Q: The target is a DUF2591 domain-containing protein from Pseudomonadota: MKSVNTRDLVGAALDWAVAMCEGLEPTITEGRRIWIGSKRPFDPSVSWADAGPIIAREAIGIRRHAGSHLWFAMRSADMGNGQTVDWAEHTVSGGKRYGGHSYQVHKRQQRFDGHTALIAAMRCWVGTKLGPTVEVPAVLI

The starting nanobody is: QVQLQESGGGLVQAGGSLRLSCAASGSTLDFVYAGWYRQAPGKQREFVAISYIKKIDYAGSVKGRFTISRDNAKNTVYLQMNSLEPEDTAVYYCNVRKDGVEYWGQGTQVTVSA

This is the structural model for those sequences.
Amino acid sequence: MKSVNTRDLVGAALDWAVAMCEGLEPTITEGRRIWIGSKRPFDPSVSWADAGPIIAREAIGIRRHAGSHLWFAMRSADMGNGQTVDWAEHTVSGGKRYGGHSYQVHKRQQRFDGHTALIAAMRCWVGTKLGPTVEVPAVLI
Amino acid sequence: QVQLQESGGGLVQAGGSLRLSCAASGSTLDFVYAGWYRQAPGKQREFVAISYIKKIDYAGSVKGRFTISRDNAKNTVYLQMNSLEPEDTAVYYCNVRKDGVEYWGQGTQVTVSA
């Protein structure tokens, strides 16, 4: 096992960590794919069929960052748990700047980003269950 | 908020056995991850044993001698240590993760004499 930051998880390492959060017992193949029983791959980092039930069940909100190529994810239960700040950039209010705004700042373990919607969403779920680091098989790194 | 208390450490002769306990308070033991780590003097903390819901793994140096287990009714994680060697001398820490928060115990000393 090797300790890795949840925010750095991608590919099979992310898929494996999600399987641990779901209480599954995956098999790792030579192609470094994650399988559940010998019958199907489990790759929620790229498969909406695998990720969709988790996203729906946990009410994971997914949004693209304004002005960037990144996505971020946060559970609906964690919305409104942020701290209000008075001095921050006002781009979060509909994508345009406005004077005199307050906004919420969420804890790092509540909000996750990624280069795809599914990577962000699955990092969010792993972070929600396991926190900012996770132990994964070294072969998947 | 979860608090962890390790116990069961002490002085033991080589070849002996100890059972470490990590009692949780403040919440039930419905967590995805539990682990034991150790730190010898002058060394970095190292992984000993981990338990996900269905996956258990051990450090190579302890495999076959140590067993991690849980008792959810007692809110306790155990480490059974058999065939102890002087090289197992360290402070042992338990680690659990619940709802995205990582908790550590204060540690219990294990000393194995030759």

A: Every structure and binding outcome discussed here is a computed prediction, not a measurement.

Q: Numbering each chain sequentially, what does K55A in the binder's CDR2 do?

A: Predicted affinity falls sharply. Binder Lys55 rests against target Met20, and with alanine there is no reliable binding pose. Lysine has a long hydrocarbon stem beneath its charge, which probably gives Met20 a nonpolar partner that alanine is too short to replace.

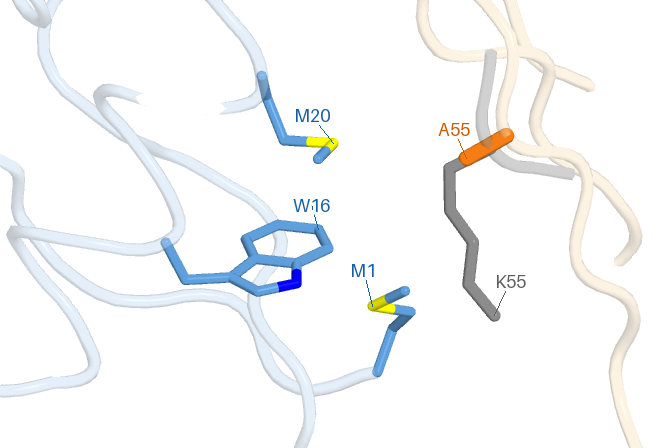
K55A laid onto the earlier pose, with the old side chain gray, the new one orange and target Met1, Trp16 and Met20 blue. Dashes in these pictures mark polar contacts in a single prediction; only those that persist from model to model count as bonds in the text.

Q: What about G100M, in CDR3?

A: The predicted effect is strongly negative. Binder Gly100 makes a backbone-to-backbone hydrogen bond with target Thr128, and the methionine variant cannot be placed with confidence. A side chain may crowd this close approach or restrict a backbone shape that glycine allows.

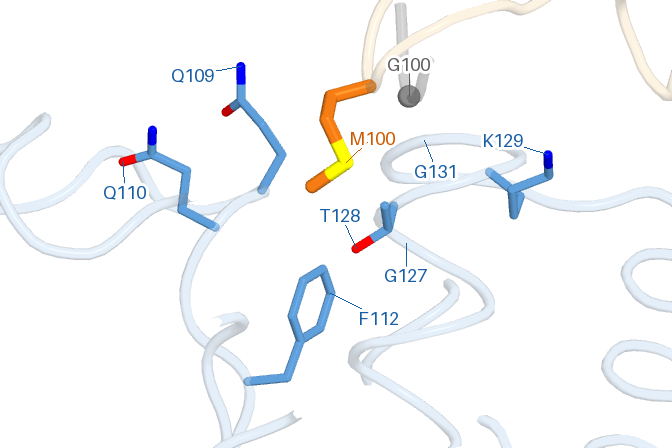
G100M laid onto the earlier pose, near target Gly127, Thr128 and Lys129.

Q: How does Y52K in CDR2 fare?

A: It brings a large predicted loss. Binder Tyr52 lies against target Trp16, Met20 and Leu130 and hydrogen-bonds to the backbone of Glu135. With lysine, no convincing complex forms. A flexible, charged side chain is probably a poor substitute for a broad ring on this hydrophobic patch.

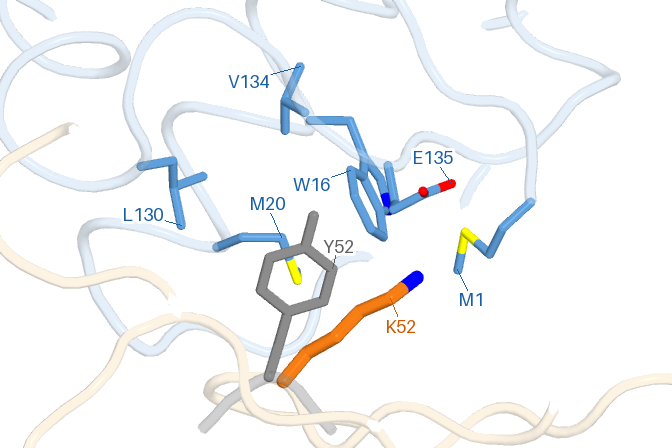
Y52K laid onto the earlier pose, with target Trp16, Met20, Leu130 and Glu135.

Q: And Y33D, in CDR1?

A: Predicted affinity is far lower. Binder Tyr33 leans on target Glu135, and the variant has no dependable pose. Aspartate removes the ring and would put a negative charge near another, either of which could hurt.

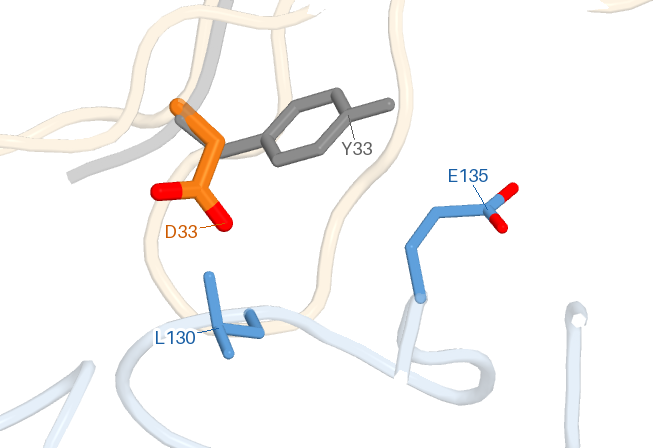
Y33D laid onto the earlier pose, beside target Leu130 and Glu135.

Q: What happens with I50V and Y52R together in CDR2?

A: The pair is predicted to be highly deleterious, leaving the pose uncertain. Valine shortens the binder side chain that meets target Met1, while arginine replaces the ring against target Trp16, Met20 and Leu130. Y52K makes the loss of tyrosine a plausible cause, but this variant doesn't separate the edits.

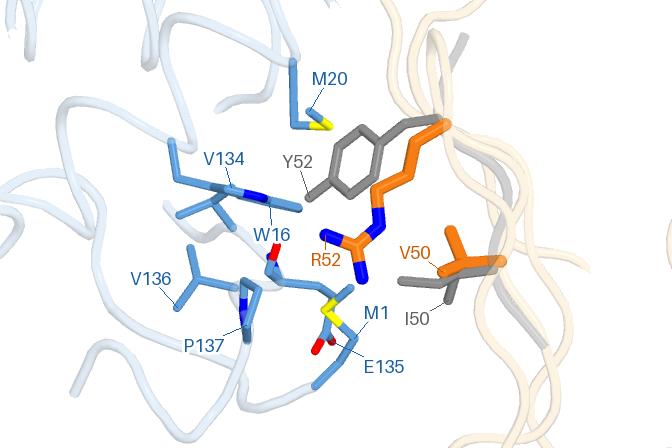
I50V and Y52R laid onto the earlier pose, with target Met1, Trp16, Met20 and Glu135.

Q: Back in CDR3, what does G100Q do?

A: Predicted affinity drops steeply. No trustworthy pose remains to support the backbone bond to target Thr128. Polar glutamine fares like nonpolar methionine, which suggests that glycine's small size or flexibility is what matters here.

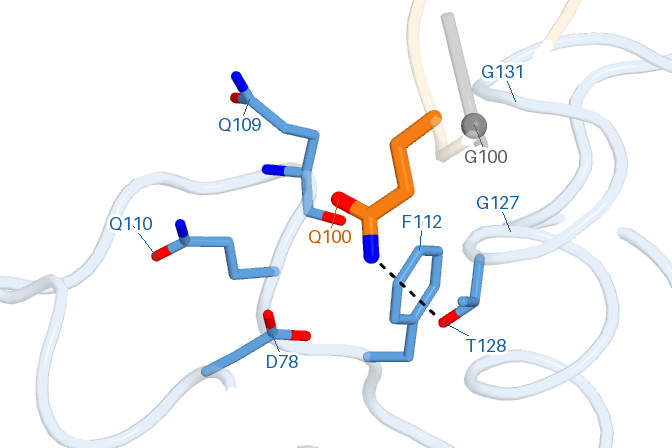
G100Q, with target Gly127, Thr128 and Gly131.

Q: And R97G, in the same loop?

A: That is another large predicted loss. Binder Arg97 presses against target Leu130 and hydrogen-bonds to the backbone of Thr133. Glycine removes the whole side chain and may loosen the loop, and the variant finds no clear placement.

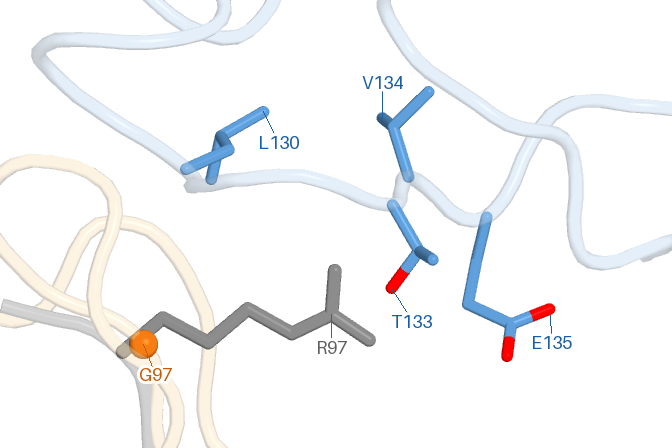
R97G laid onto the earlier pose, with target Leu130, Thr133 and Glu135.

Q: What about I53M with D57E, both in CDR2?

A: Their predicted effect is strongly negative, so the starting design remains the running best. Binder Ile53 contacts target Gly23, and binder Asp57 contacts target Met1. Both edits keep the general chemistry but lengthen the side chain, and the pose becomes unreliable. Shape may be the problem, though neither edit can be singled out.

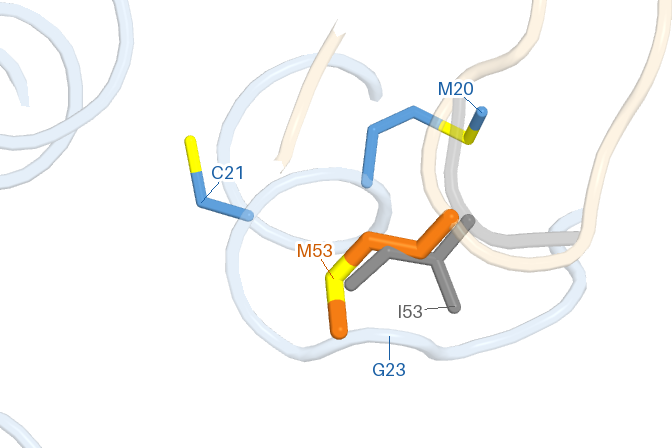
I53M, with target Met20, Cys21 and Gly23.

Q: How do Y33M in CDR1 and K55Y in CDR2 do together?

A: Predicted affinity rises, and this variant becomes the running best. Where lysine met only target Met20, binder Tyr55 covers Met1, Trp16 and Met20. Binder Met33 just grazes target Leu130 and Glu135. The pose shifts, and binder Arg97 gains hydrogen bonds to target Thr133 and the Leu130 backbone.

An aromatic ring suits a surface of methionines and tryptophan, and that reading fits the predicted loss with alanine. Still, the gain belongs to the pair, and both edits carry forward.

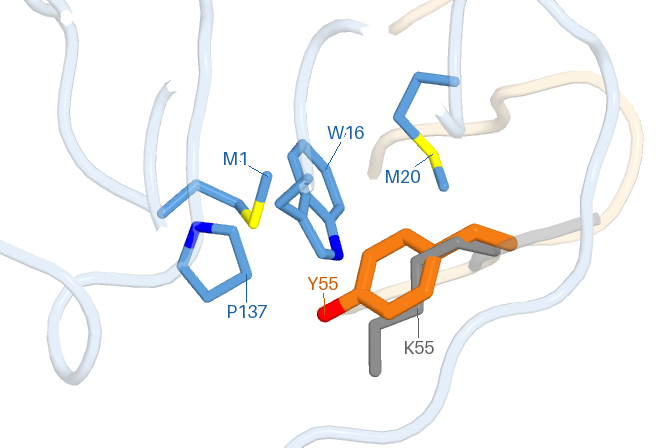
K55Y with the old binder laid onto the new pose, beside target Met1, Trp16, Met20 and Pro137.

Q: On that design, what does Y103R in CDR3 do?

A: It is predicted to be about neutral, and the running best stands. The binder's Tyr103 only brushes the target's own Tyr103. The pose moves and arginine finds no consistent partner, so little seems to be lost or gained.

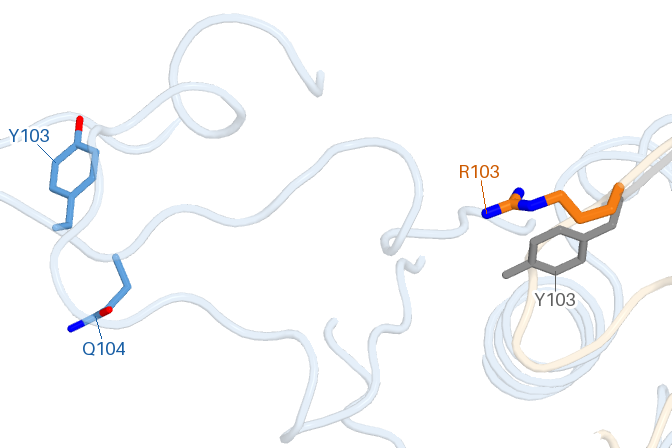
Binder edit Y103R, with target Tyr103 and Gln104.

Q: What about K54L with D57E in CDR2?

A: Predicted affinity is much lower, with no credible pose. Binder Lys54 lies against target Glu25, so leucine may remove a favorable pairing of charges. But D57E also alters the contact with target Met1, and it now appears in two variants with large predicted losses. Either edit could be responsible.

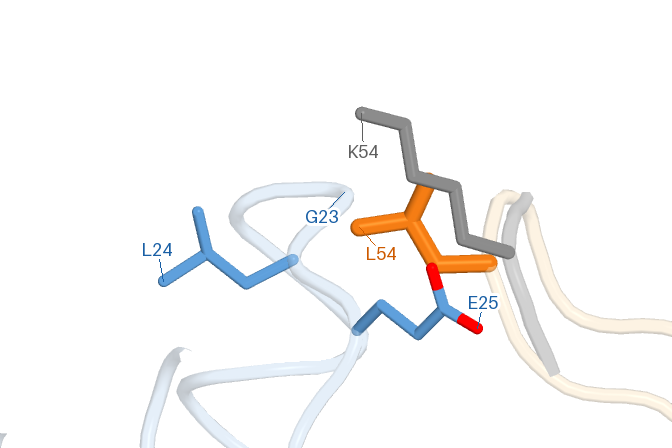
K54L laid onto the earlier pose, with target Gly23, Leu24 and Glu25.

Q: And V32Q in CDR1 with D57V in CDR2?

A: Predicted affinity is essentially unchanged, and neither edit is kept. Binder Val32 touches target Leu130, whereas Gln32 touches Lys129. Binder Val57 still meets target Met1, so a negative charge there seems dispensable, at least in this pairing. As the pose shifts, binder Tyr55 loses its packing with target Met1, and binder Arg97 its packing with target Leu130. The contacts don't explain why this costs so little.

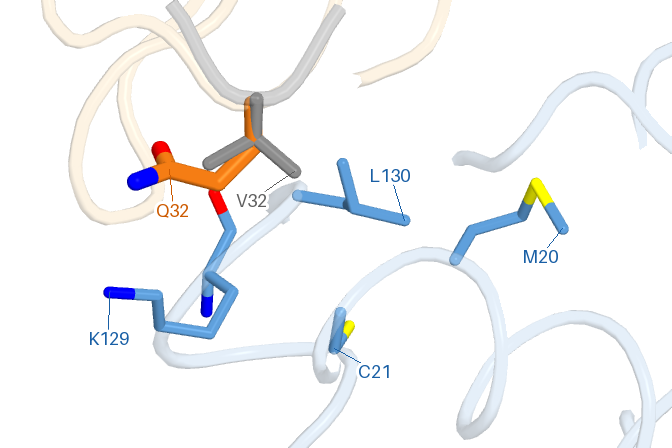
V32Q, with target Met20, Cys21, Lys129 and Leu130.

Q: What does V32K do alone?

A: It is predicted to be severely deleterious. The binder gives up valine's nonpolar contact with target Leu130 and has no well-defined pose. Unlike glutamine, lysine would bring a positive charge near target Lys129, so repulsion is a reasonable guess.

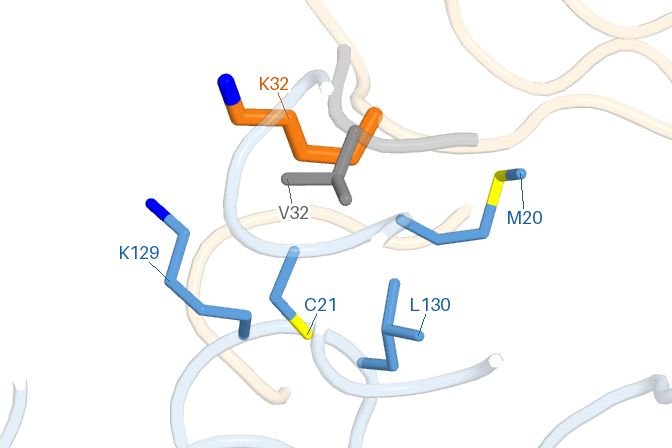
V32K, with target Met20, Cys21, Lys129 and Leu130.

Q: And V32Y?

A: Predicted affinity falls, though less than with lysine. In a shifted pose, binder Tyr32 lies along target Lys129 and hydrogen-bonds to it, replacing valine's contact with Leu130. The ring may be too bulky to preserve the earlier fit, and a new hydrogen bond need not make up for that.

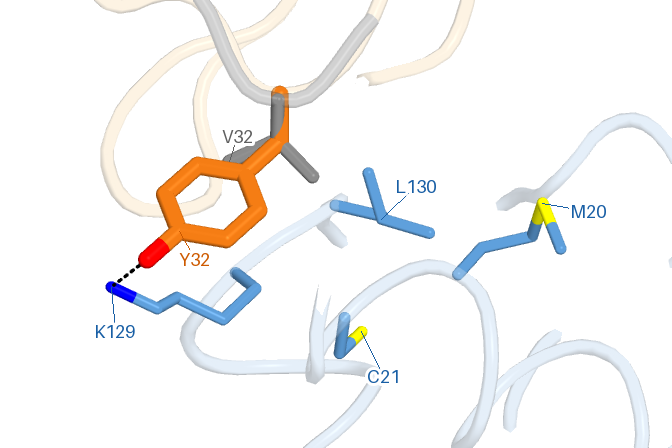
V32Y, with target Met20, Cys21, Lys129 and Leu130.

Q: How does E102W in CDR3 fare?

A: The predicted loss is large. Binder Glu102 makes only glancing contact with target His90, yet tryptophan leaves no reliable pose. Losing so faint a contact hardly explains this, but the large ring may not fit.

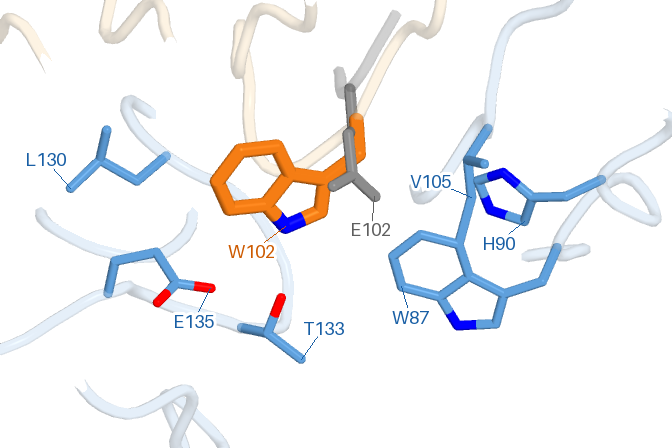
E102W laid onto the earlier pose, with target Trp87, His90, Leu130 and Thr133.

Q: What about E102Q?

A: The predicted effect is positive, making this the running best. Instead of skimming target His90, binder Gln102 hydrogen-bonds to the backbones of target Leu130 and Thr133 and to the Thr133 side chain. The pose shifts, and binder Arg97 trades its bonds to the Leu130 backbone and Thr133 side chain for a salt bridge with target Glu135.

Glutamine is about the size of glutamate but is uncharged and can donate hydrogen bonds. That probably suits this stretch of backbone better than a carboxylate or a bulky ring.

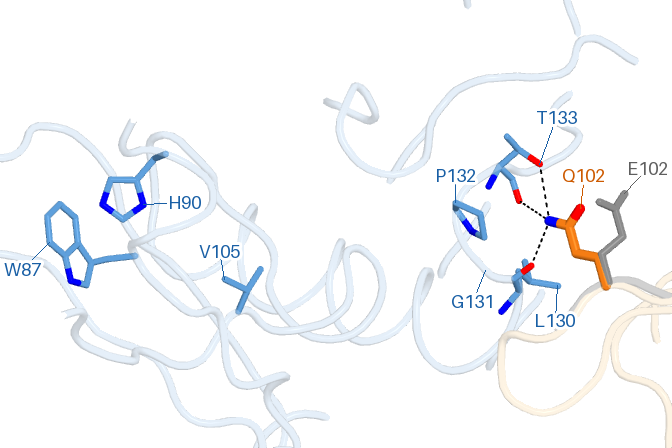
E102Q, with target His90, Leu130 and Thr133.

Q: Which design is best overall?

A: The one carrying Y33M, K55Y and E102Q. Its predicted affinity is far higher than the starting design's, with moderate confidence in the modelled interface.

Its sequence is: QVQLQESGGGLVQAGGSLRLSCAASGSTLDFVMAGWYRQAPGKQREFVAISYIKYIDYAGSVKGRFTISRDNAKNTVYLQMNSLEPEDTAVYYCNVRKDGVQYWGQGTQVTVSA

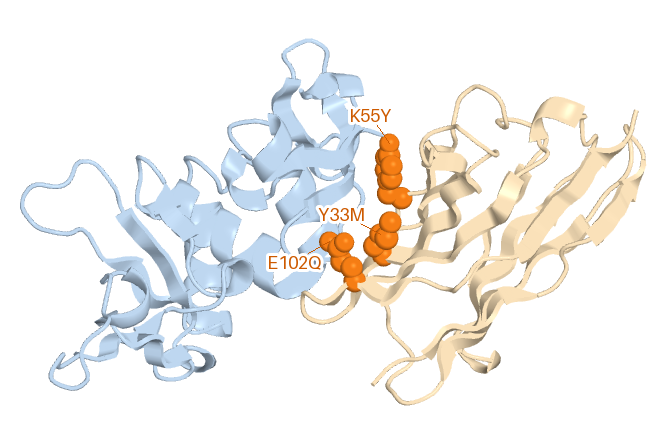
The whole final complex, with the target pale blue, the binder pale orange and the side chains changed by Y33M, K55Y and E102Q as orange spheres.

Q: What does this target want from a binder?

A: The predictions favor aromatic rings at binder positions 52 and 55, covering the hydrophobic surface of target Met1, Trp16, Met20 and Leu130, although Tyr55 is only seen together with Met33. In CDR3, they favor residues that hydrogen-bond to the target's backbone: a tiny Gly100 against Thr128 and Lys129, a neutral Gln102 at Leu130 and Thr133, and a long Arg97 that reaches Thr133 and also pairs with the charge of Glu135.

Around these, the best design keeps a compact Val32 against target Lys129 and Leu130. Binder Tyr37 hydrogen-bonds to target Glu135, binder Phe47, Ile50 and Asp57 gather around target Met1, and binder Ile53 and Lys54 line target Gly23 to Glu25.

On the binder, the predictions argue against lysine or tyrosine at 32, aspartate at 33, a positive charge replacing Tyr52, stripping the side chain at 55 or 97, long side chains at 100 and tryptophan at 102. Glutamate at 57 is also suspect, though only from paired edits.